# Antibody variants against a plasmid stabilization system protein

Target, a plasmid stabilization system protein from Alphaproteobacteria: MIGRVRFTSQAEADLLDIWLHLAVHAGMDAADRLSRRIETACRRLGTWPELGPARREIAEDARGLVIERWIAFYRIDGADVQIVRVLDGSRDLTMLDWPAVTPPPVRR

Starting Fv, with heavy (HC) and light (LC) chains each numbered sequentially: VH: QVQLVQSGAEVKKPGASVKVSCKASGYTFTSYIIHWVRQAPGQGLEWMGYITTSNGQAKYNEKFKGKATMTSDTSASTAYMELSSLRSDDTAVYYCARNQFPDDQVMAYWGQGTTVTVSS VL: DIVMTQSPSTLSASVGDRVTITCKASQSVDDDLAWYQQKPGKAPKLLISDATSLQSGVPSRFSGSGSGTEFTLTISSLQPDDFATYFCQQYFNPPATFGQGTKLEIK

Predicted starting complex, target first:
Amino acid sequence: MIGRVRFTSQAEADLLDIWLHLAVHAGMDAADRLSRRIETACRRLGTWPELGPARREIAEDARGLVIERWIAFYRIDGADVQIVRVLDGSRDLTMLDWPAVTPPPVRR
Amino acid sequence: QVQLVQSGAEVKKPGASVKVSCKASGYTFTSYIIHWVRQAPGQGLEWMGYITTSNGQAKYNEKFKGKATMTSDTSASTAYMELSSLRSDDTAVYYCARNQFPDDQVMAYWGQGTTVTVSS
Amino acid sequence: DIVMTQSPSTLSASVGDRVTITCKASQSVDDDLAWYQQKPGKAPKLLISDATSLQSGVPSRFSGSGSGTEFTLTISSLQPDDFATYFCQQYFNPPATFGQGTKLEIK
């Protein structure tokens, strides 16, 4: 069974911030290529969830996948993978918020 | 310079065990995974599994569960694969290989191979 | 398991020839396909990743194409150093699986 890869709202905001910064400084084509590069790497975690090493200094369930200068911080949630943050690898990680798993809102 | 150096050839009798080593250099050992691949004489390549060196967890091809045990020693930058209850059809060259980038499963750097021969 | 089938199993060719090796997957593997070269007594050498991405140090006469279920390795002008066995490998889903190999021989 292929596990789903889901991005938290914060991870989606992180990706947008990365895209916007690169689009301003290097153009939209470069920003699109980087976003695709990151999303492809994260998708592969759905079938290779333990590829990124444990990051217990952040949280017991935290893992990090290095993608160029960026790190996708994620957790394994049953058969699925949740991407929690995507941050510059040079950043001070002691300030990283690590939320509890938040299920999608129920739509009625 | 990324380098993987494997232990030397082994000749074993059926029923014995063998432990192959793969010493890594030229990179941060815990930042990449190590795959194990076998090649029986005159045959193609078979993926056996990989070990995540940072935490010592292995993912096995189901075909080799119970046959192979993958471990690592981060202080020695060395991965190991032990084969148990050897049979003649375990005769093969065994390779270790590192992924290209931390985020892929492409086998970019290979050890020289270790020949394991199982004969009575 | 995803079965990777290569054709031909053996290919005889002369220096200067254009050669094509095909790899078919039993189901879609997107672009998660690599090509390796192996010479007798040596470990495999990565040539191409992600179906089309040529590895650093690999001559430009090598190229990869395809996506999904059908992939092709092409050598545009065969050189003496190119006589070897070639393997494709998918890494879309575990277990990672290899094609059976294509032996490229001097004619």

All structures and effects described here were predicted by computation, and none was checked by experiment.

## Step 1: HC S54R and LC N93S

HC S54R and LC N93S together were predicted to improve binding. In CDR-H2, serine had touched only target P53. Arginine kept that contact and formed a salt bridge with target E57, although it also lay against the like-charged target R55. LC position 93, in CDR-L3, contacted target T47 before and after, while HC T52 lost a hydrogen bond to the target E50 backbone. The salt bridge may have outweighed these costs, but neither mutation was tried alone. This variant became the template, the design on which further mutations were made.

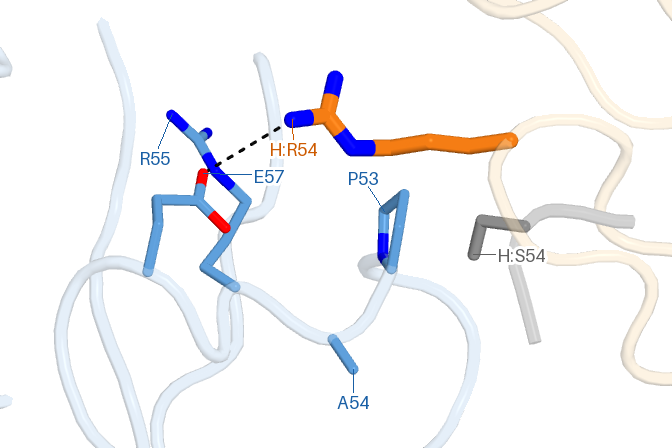
HC S54R near target P53, R55 and E57, with the old side chain gray, the new one orange and target residues blue. Each close-up shows one of several predicted models, with close polar atoms joined by dashes; only those that persist from model to model count as bonds in the text.

## Step 2: HC R54S and HC D103N

Combining HC R54S with HC D103N gave a large predicted loss. The complex could not be modelled reliably, leaving the new contacts unknown. In the template, HC R54 had paired with target E57, and HC D103 in CDR-H3 with target R37. Removing both salt bridges at once may have been too costly. The template was kept.

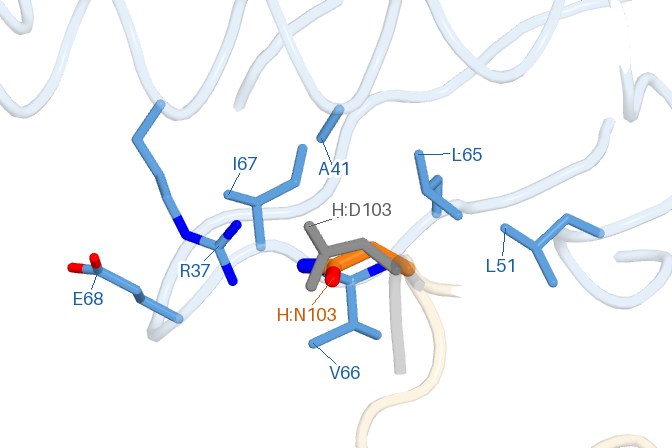
HC D103N near target R37, A41 and L65.

## Step 3: HC N55D

HC N55D ranked higher than the template. This CDR-H2 asparagine had only grazed target P53 and A54, whereas aspartate sat against both and hydrogen-bonded to the A54 backbone. A carboxylate is a strong hydrogen-bond acceptor, which plausibly suited this target loop. The mutation was carried forward.

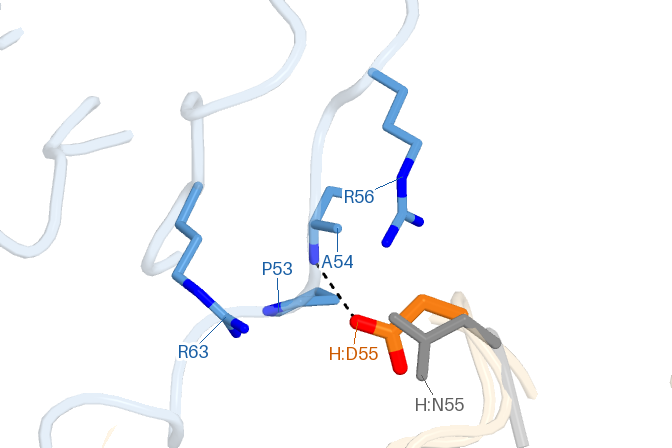
HC N55D beside target P53, A54, R56 and R63.

## Step 4: HC R54L

With HC R54L, predicted binding was essentially unchanged. Leucine retained the contact with target P53, but gave up both the salt bridge to target E57 and the close approach to target R55. The lost attraction and the relieved repulsion may have roughly cancelled. The template kept arginine.

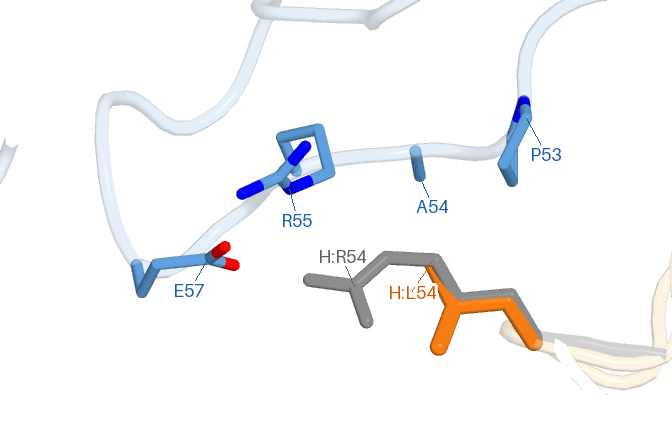
HC R54L with target P53, R55 and E57.

## Step 5: HC D103N

HC D103N alone ranked about level with the template and was not adopted. Asparagine lost the salt bridge to target R37 but stayed against target A41 and L65. It also reached target I67, hydrogen-bonded to the target V66 backbone and used its own backbone to bond with target R44, which probably compensated. The loss in step 2 may therefore have depended on HC R54S as well, although that earlier template also lacked HC D55.

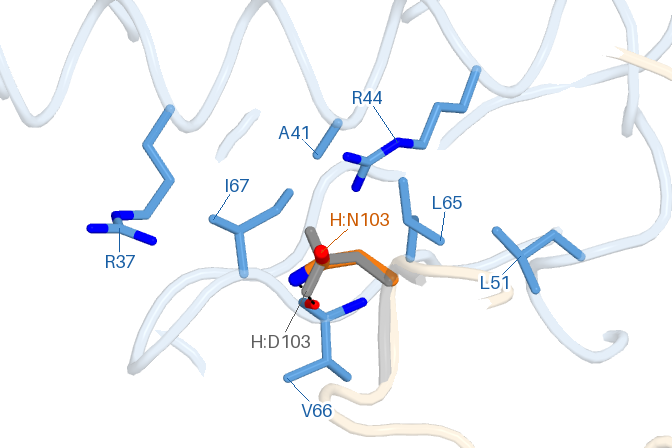
HC D103N among target R37, R44, V66 and I67.

## Step 6: HC Y50R and HC D103V

HC Y50R with HC D103V was predicted to impair binding severely, and no trustworthy binding geometry emerged. HC Y50 in CDR-H2 had rested against target W48, and a flexible, charged arginine may have been a poor substitute for its aromatic ring. Valine at HC position 103 could neither pair with target R37 nor offer side-chain hydrogen bonds. Either mutation could have been responsible, and both were dropped.

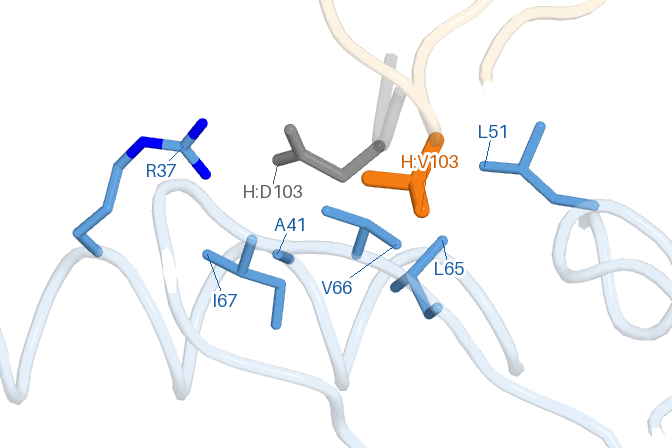
HC D103V, overlaid on the template's pose, near target R37, A41 and L65.

## Step 7: HC T52L and HC P102E

The pair HC T52L and HC P102E ranked lower and was set aside. In CDR-H2, threonine had contacted target P53, whereas leucine met target L51 instead. In CDR-H3, glutamate kept proline's contact with target V66, but placed a charge beside that nonpolar residue and removed a ring that restrains the backbone. Either change could have contributed.

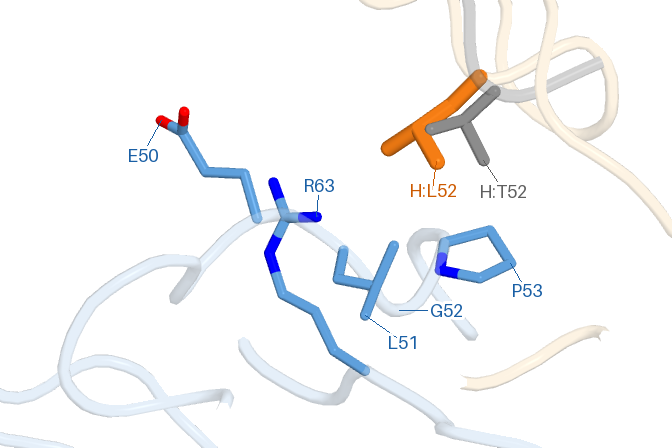
HC T52L near target E50, L51 and P53.

## Step 8: LC P94D

LC P94D sharply reduced predicted binding. This CDR-L3 proline had nestled against target T47 and W48, while aspartate found no lasting contact. The antibody shifted on the target: HC D55 left target P53, LC S93 left target T47, and the LC F92 backbone lost its hydrogen bond to target W48. The rigid, nonpolar ring probably helped seat the whole interface, and the template retained it.

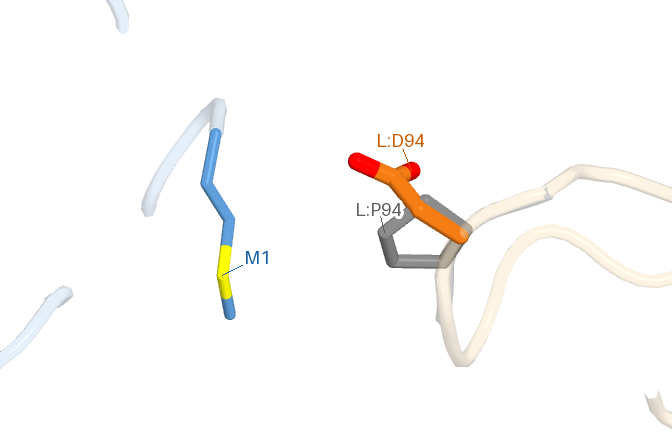
LC P94D, with the previous binder overlaid on the new pose and target M1 drawn.

## Step 9: HC Q105L

HC Q105L produced a predicted gain. Glutamine at this CDR-H3 position had contacted only target W48, whereas leucine also reached target R44 and L51. The HC D103 backbone gained a hydrogen bond to target R44, while LC D50 lost its salt bridge to that residue. Leucine likely suited the nonpolar surface formed by the tryptophan, the leucine and the arginine's hydrocarbon stem. This variant became the template.

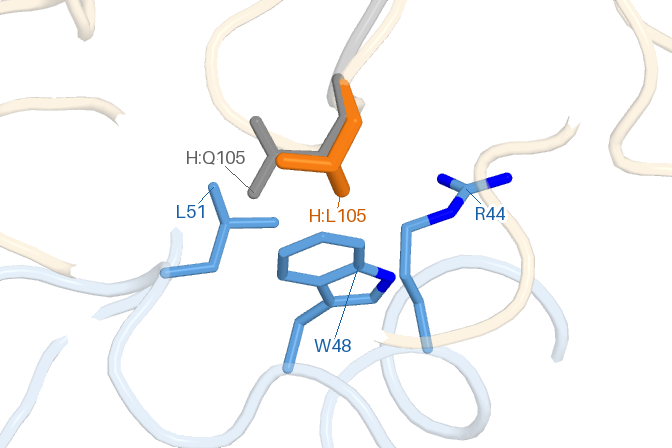
HC Q105L against target R44, W48 and L51.

## Step 10: HC D104V and LC P94S

HC D104V plus LC P94S ranked far lower, with no dependable model of the complex. HC D104 in CDR-H3 had only skimmed target R44 and L51, while LC P94 had lain against target T47 and W48. Step 8 made the missing proline the likelier cause, although an effect of valine could not be excluded. Neither mutation was kept.

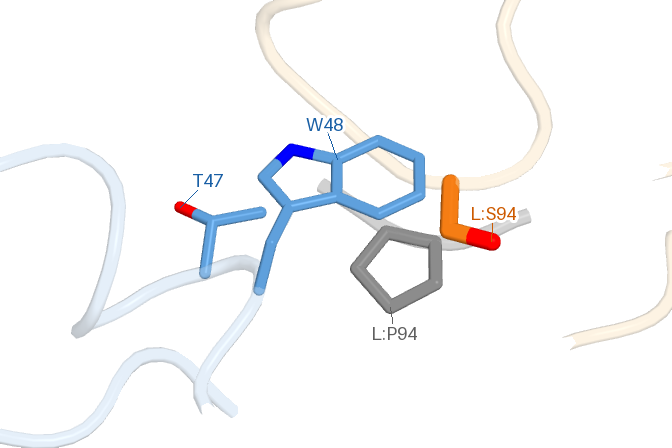
LC P94S beside target T47 and W48.

## Step 11: HC P102K and LC A96M

HC P102K together with LC A96M led to a predicted loss, so the template stood. Lysine still touched target V66, and methionine in CDR-L3 made fuller contact with target W48 than alanine had, so the contacts did not explain the result. As in step 7, losing the proline may have loosened CDR-H3, but neither step isolated that change.

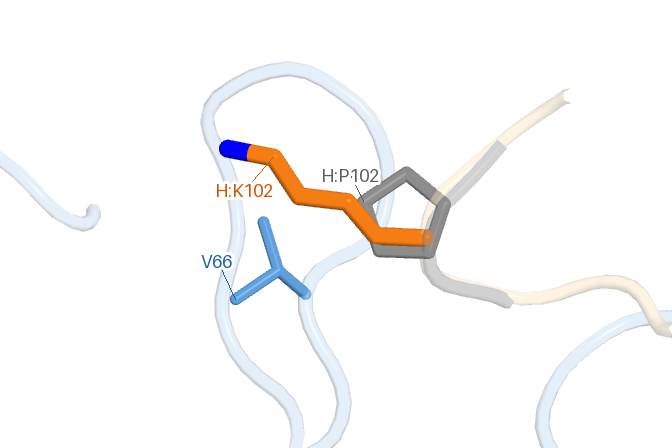
HC P102K next to target V66.

## Step 12: LC F92M

LC F92M left predicted binding about the same. Both residues hydrogen-bonded to target T47 and W48 through the CDR-L3 backbone, which probably explained why the side chain could be exchanged. LC A96 gained contact with target W48, without evident benefit. Phenylalanine stayed in the template.

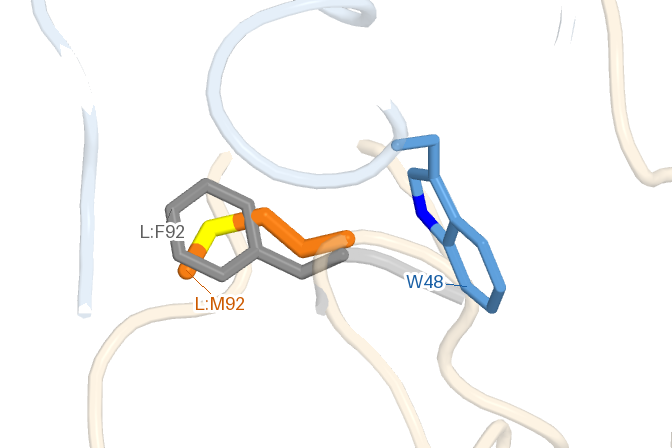
LC F92M near target W48.

## Step 13: HC L105A

HC L105A was predicted to impair binding. Alanine still touched target W48 but fell short of target R44 and L51. Together with step 9, this suggested that the site needed enough nonpolar bulk to span the patch. Leucine was retained.

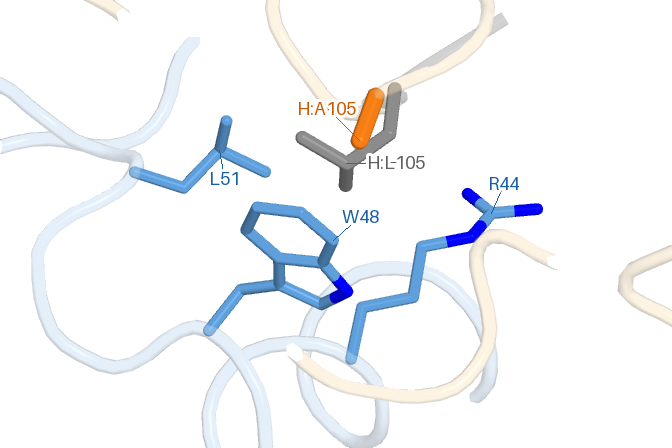
HC L105A with target R44, W48 and L51.

## Step 14: HC D55K and LC D32L

Introducing HC D55K and LC D32L caused a large predicted loss. Lysine still touched target A54, but lost the hydrogen bond to its backbone and the contact with target P53. HC Q57 also lost its hydrogen bond to target R63. In CDR-L1, leucine replaced a salt bridge to target R44 with only a glancing contact. Both mutations removed negative charge facing an arginine-rich surface, a plausible cause, though their shares could not be separated. Both were discarded.

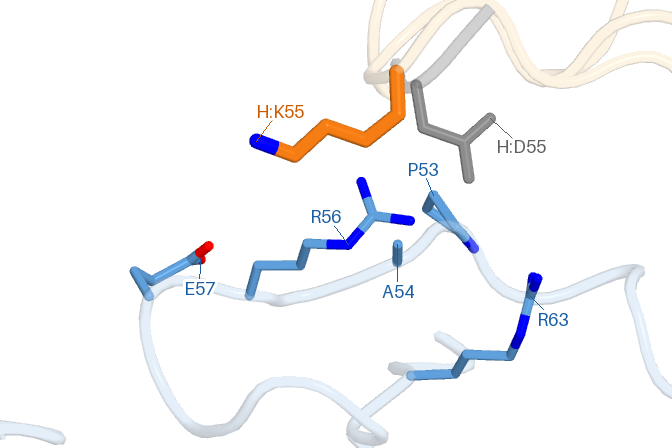
HC D55K near target P53, A54, R56 and R63.

## Step 15: HC F101R

HC F101R made no appreciable difference to predicted binding. The CDR-H3 phenylalanine had scarcely reached target R37, and arginine brought a like charge near it. This position may have been exposed enough for water to screen the repulsion. The template was left as it was.

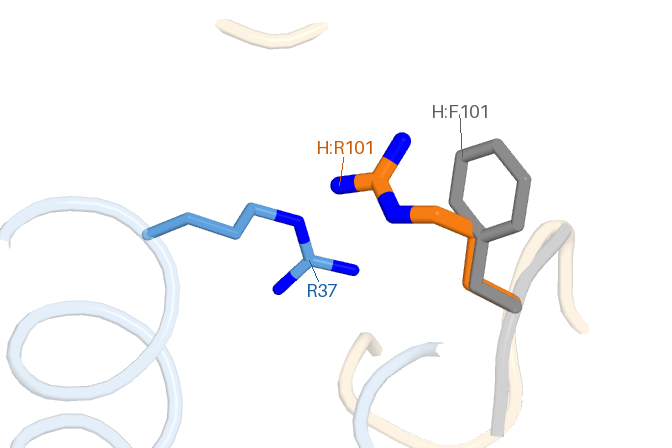
HC F101R beside target R37.

## The final design and what the predictions favored

The best design was the template from step 9, carrying HC S54R, HC N55D, HC Q105L and LC N93S. It ranked far higher than the start, and its interface was predicted with confidence.

Final sequence: VH: QVQLVQSGAEVKKPGASVKVSCKASGYTFTSYIIHWVRQAPGQGLEWMGYITTRDGQAKYNEKFKGKATMTSDTSASTAYMELSSLRSDDTAVYYCARNQFPDDLVMAYWGQGTTVTVSS VL: DIVMTQSPSTLSASVGDRVTITCKASQSVDDDLAWYQQKPGKAPKLLISDATSLQSGVPSRFSGSGSGTEFTLTISSLQPDDFATYFCQQYFSPPATFGQGTKLEIK

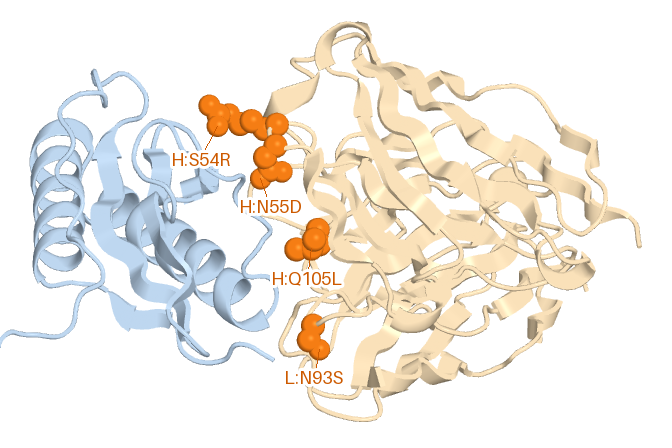
The final complex, with the target pale blue, the binder pale orange and side chains that differ from the start as orange spheres.

The predictions favored a nonpolar cradle for target W48, built from HC W47, HC Y50, HC L105 and LC P94, with backbone hydrogen bonds from LC Y91 and F92. At HC position 105, leucine ranked above both glutamine and alanine. Around this core, they favored aspartate at HC position 55 for the target A54 backbone. LC D32 and HC D103 paired with target R44 and R37, respectively, although asparagine served about equally at HC position 103. HC R54L, HC F101R and LC F92M were also tolerated.

The clearest changes to avoid were replacing LC P94 and shrinking HC L105. On the evidence of paired mutations only, the predictions also argued against losing HC Y50 or HC P102, removing the HC R54 and HC D103 salt bridges together, or stripping negative charge from HC D55 and LC D32.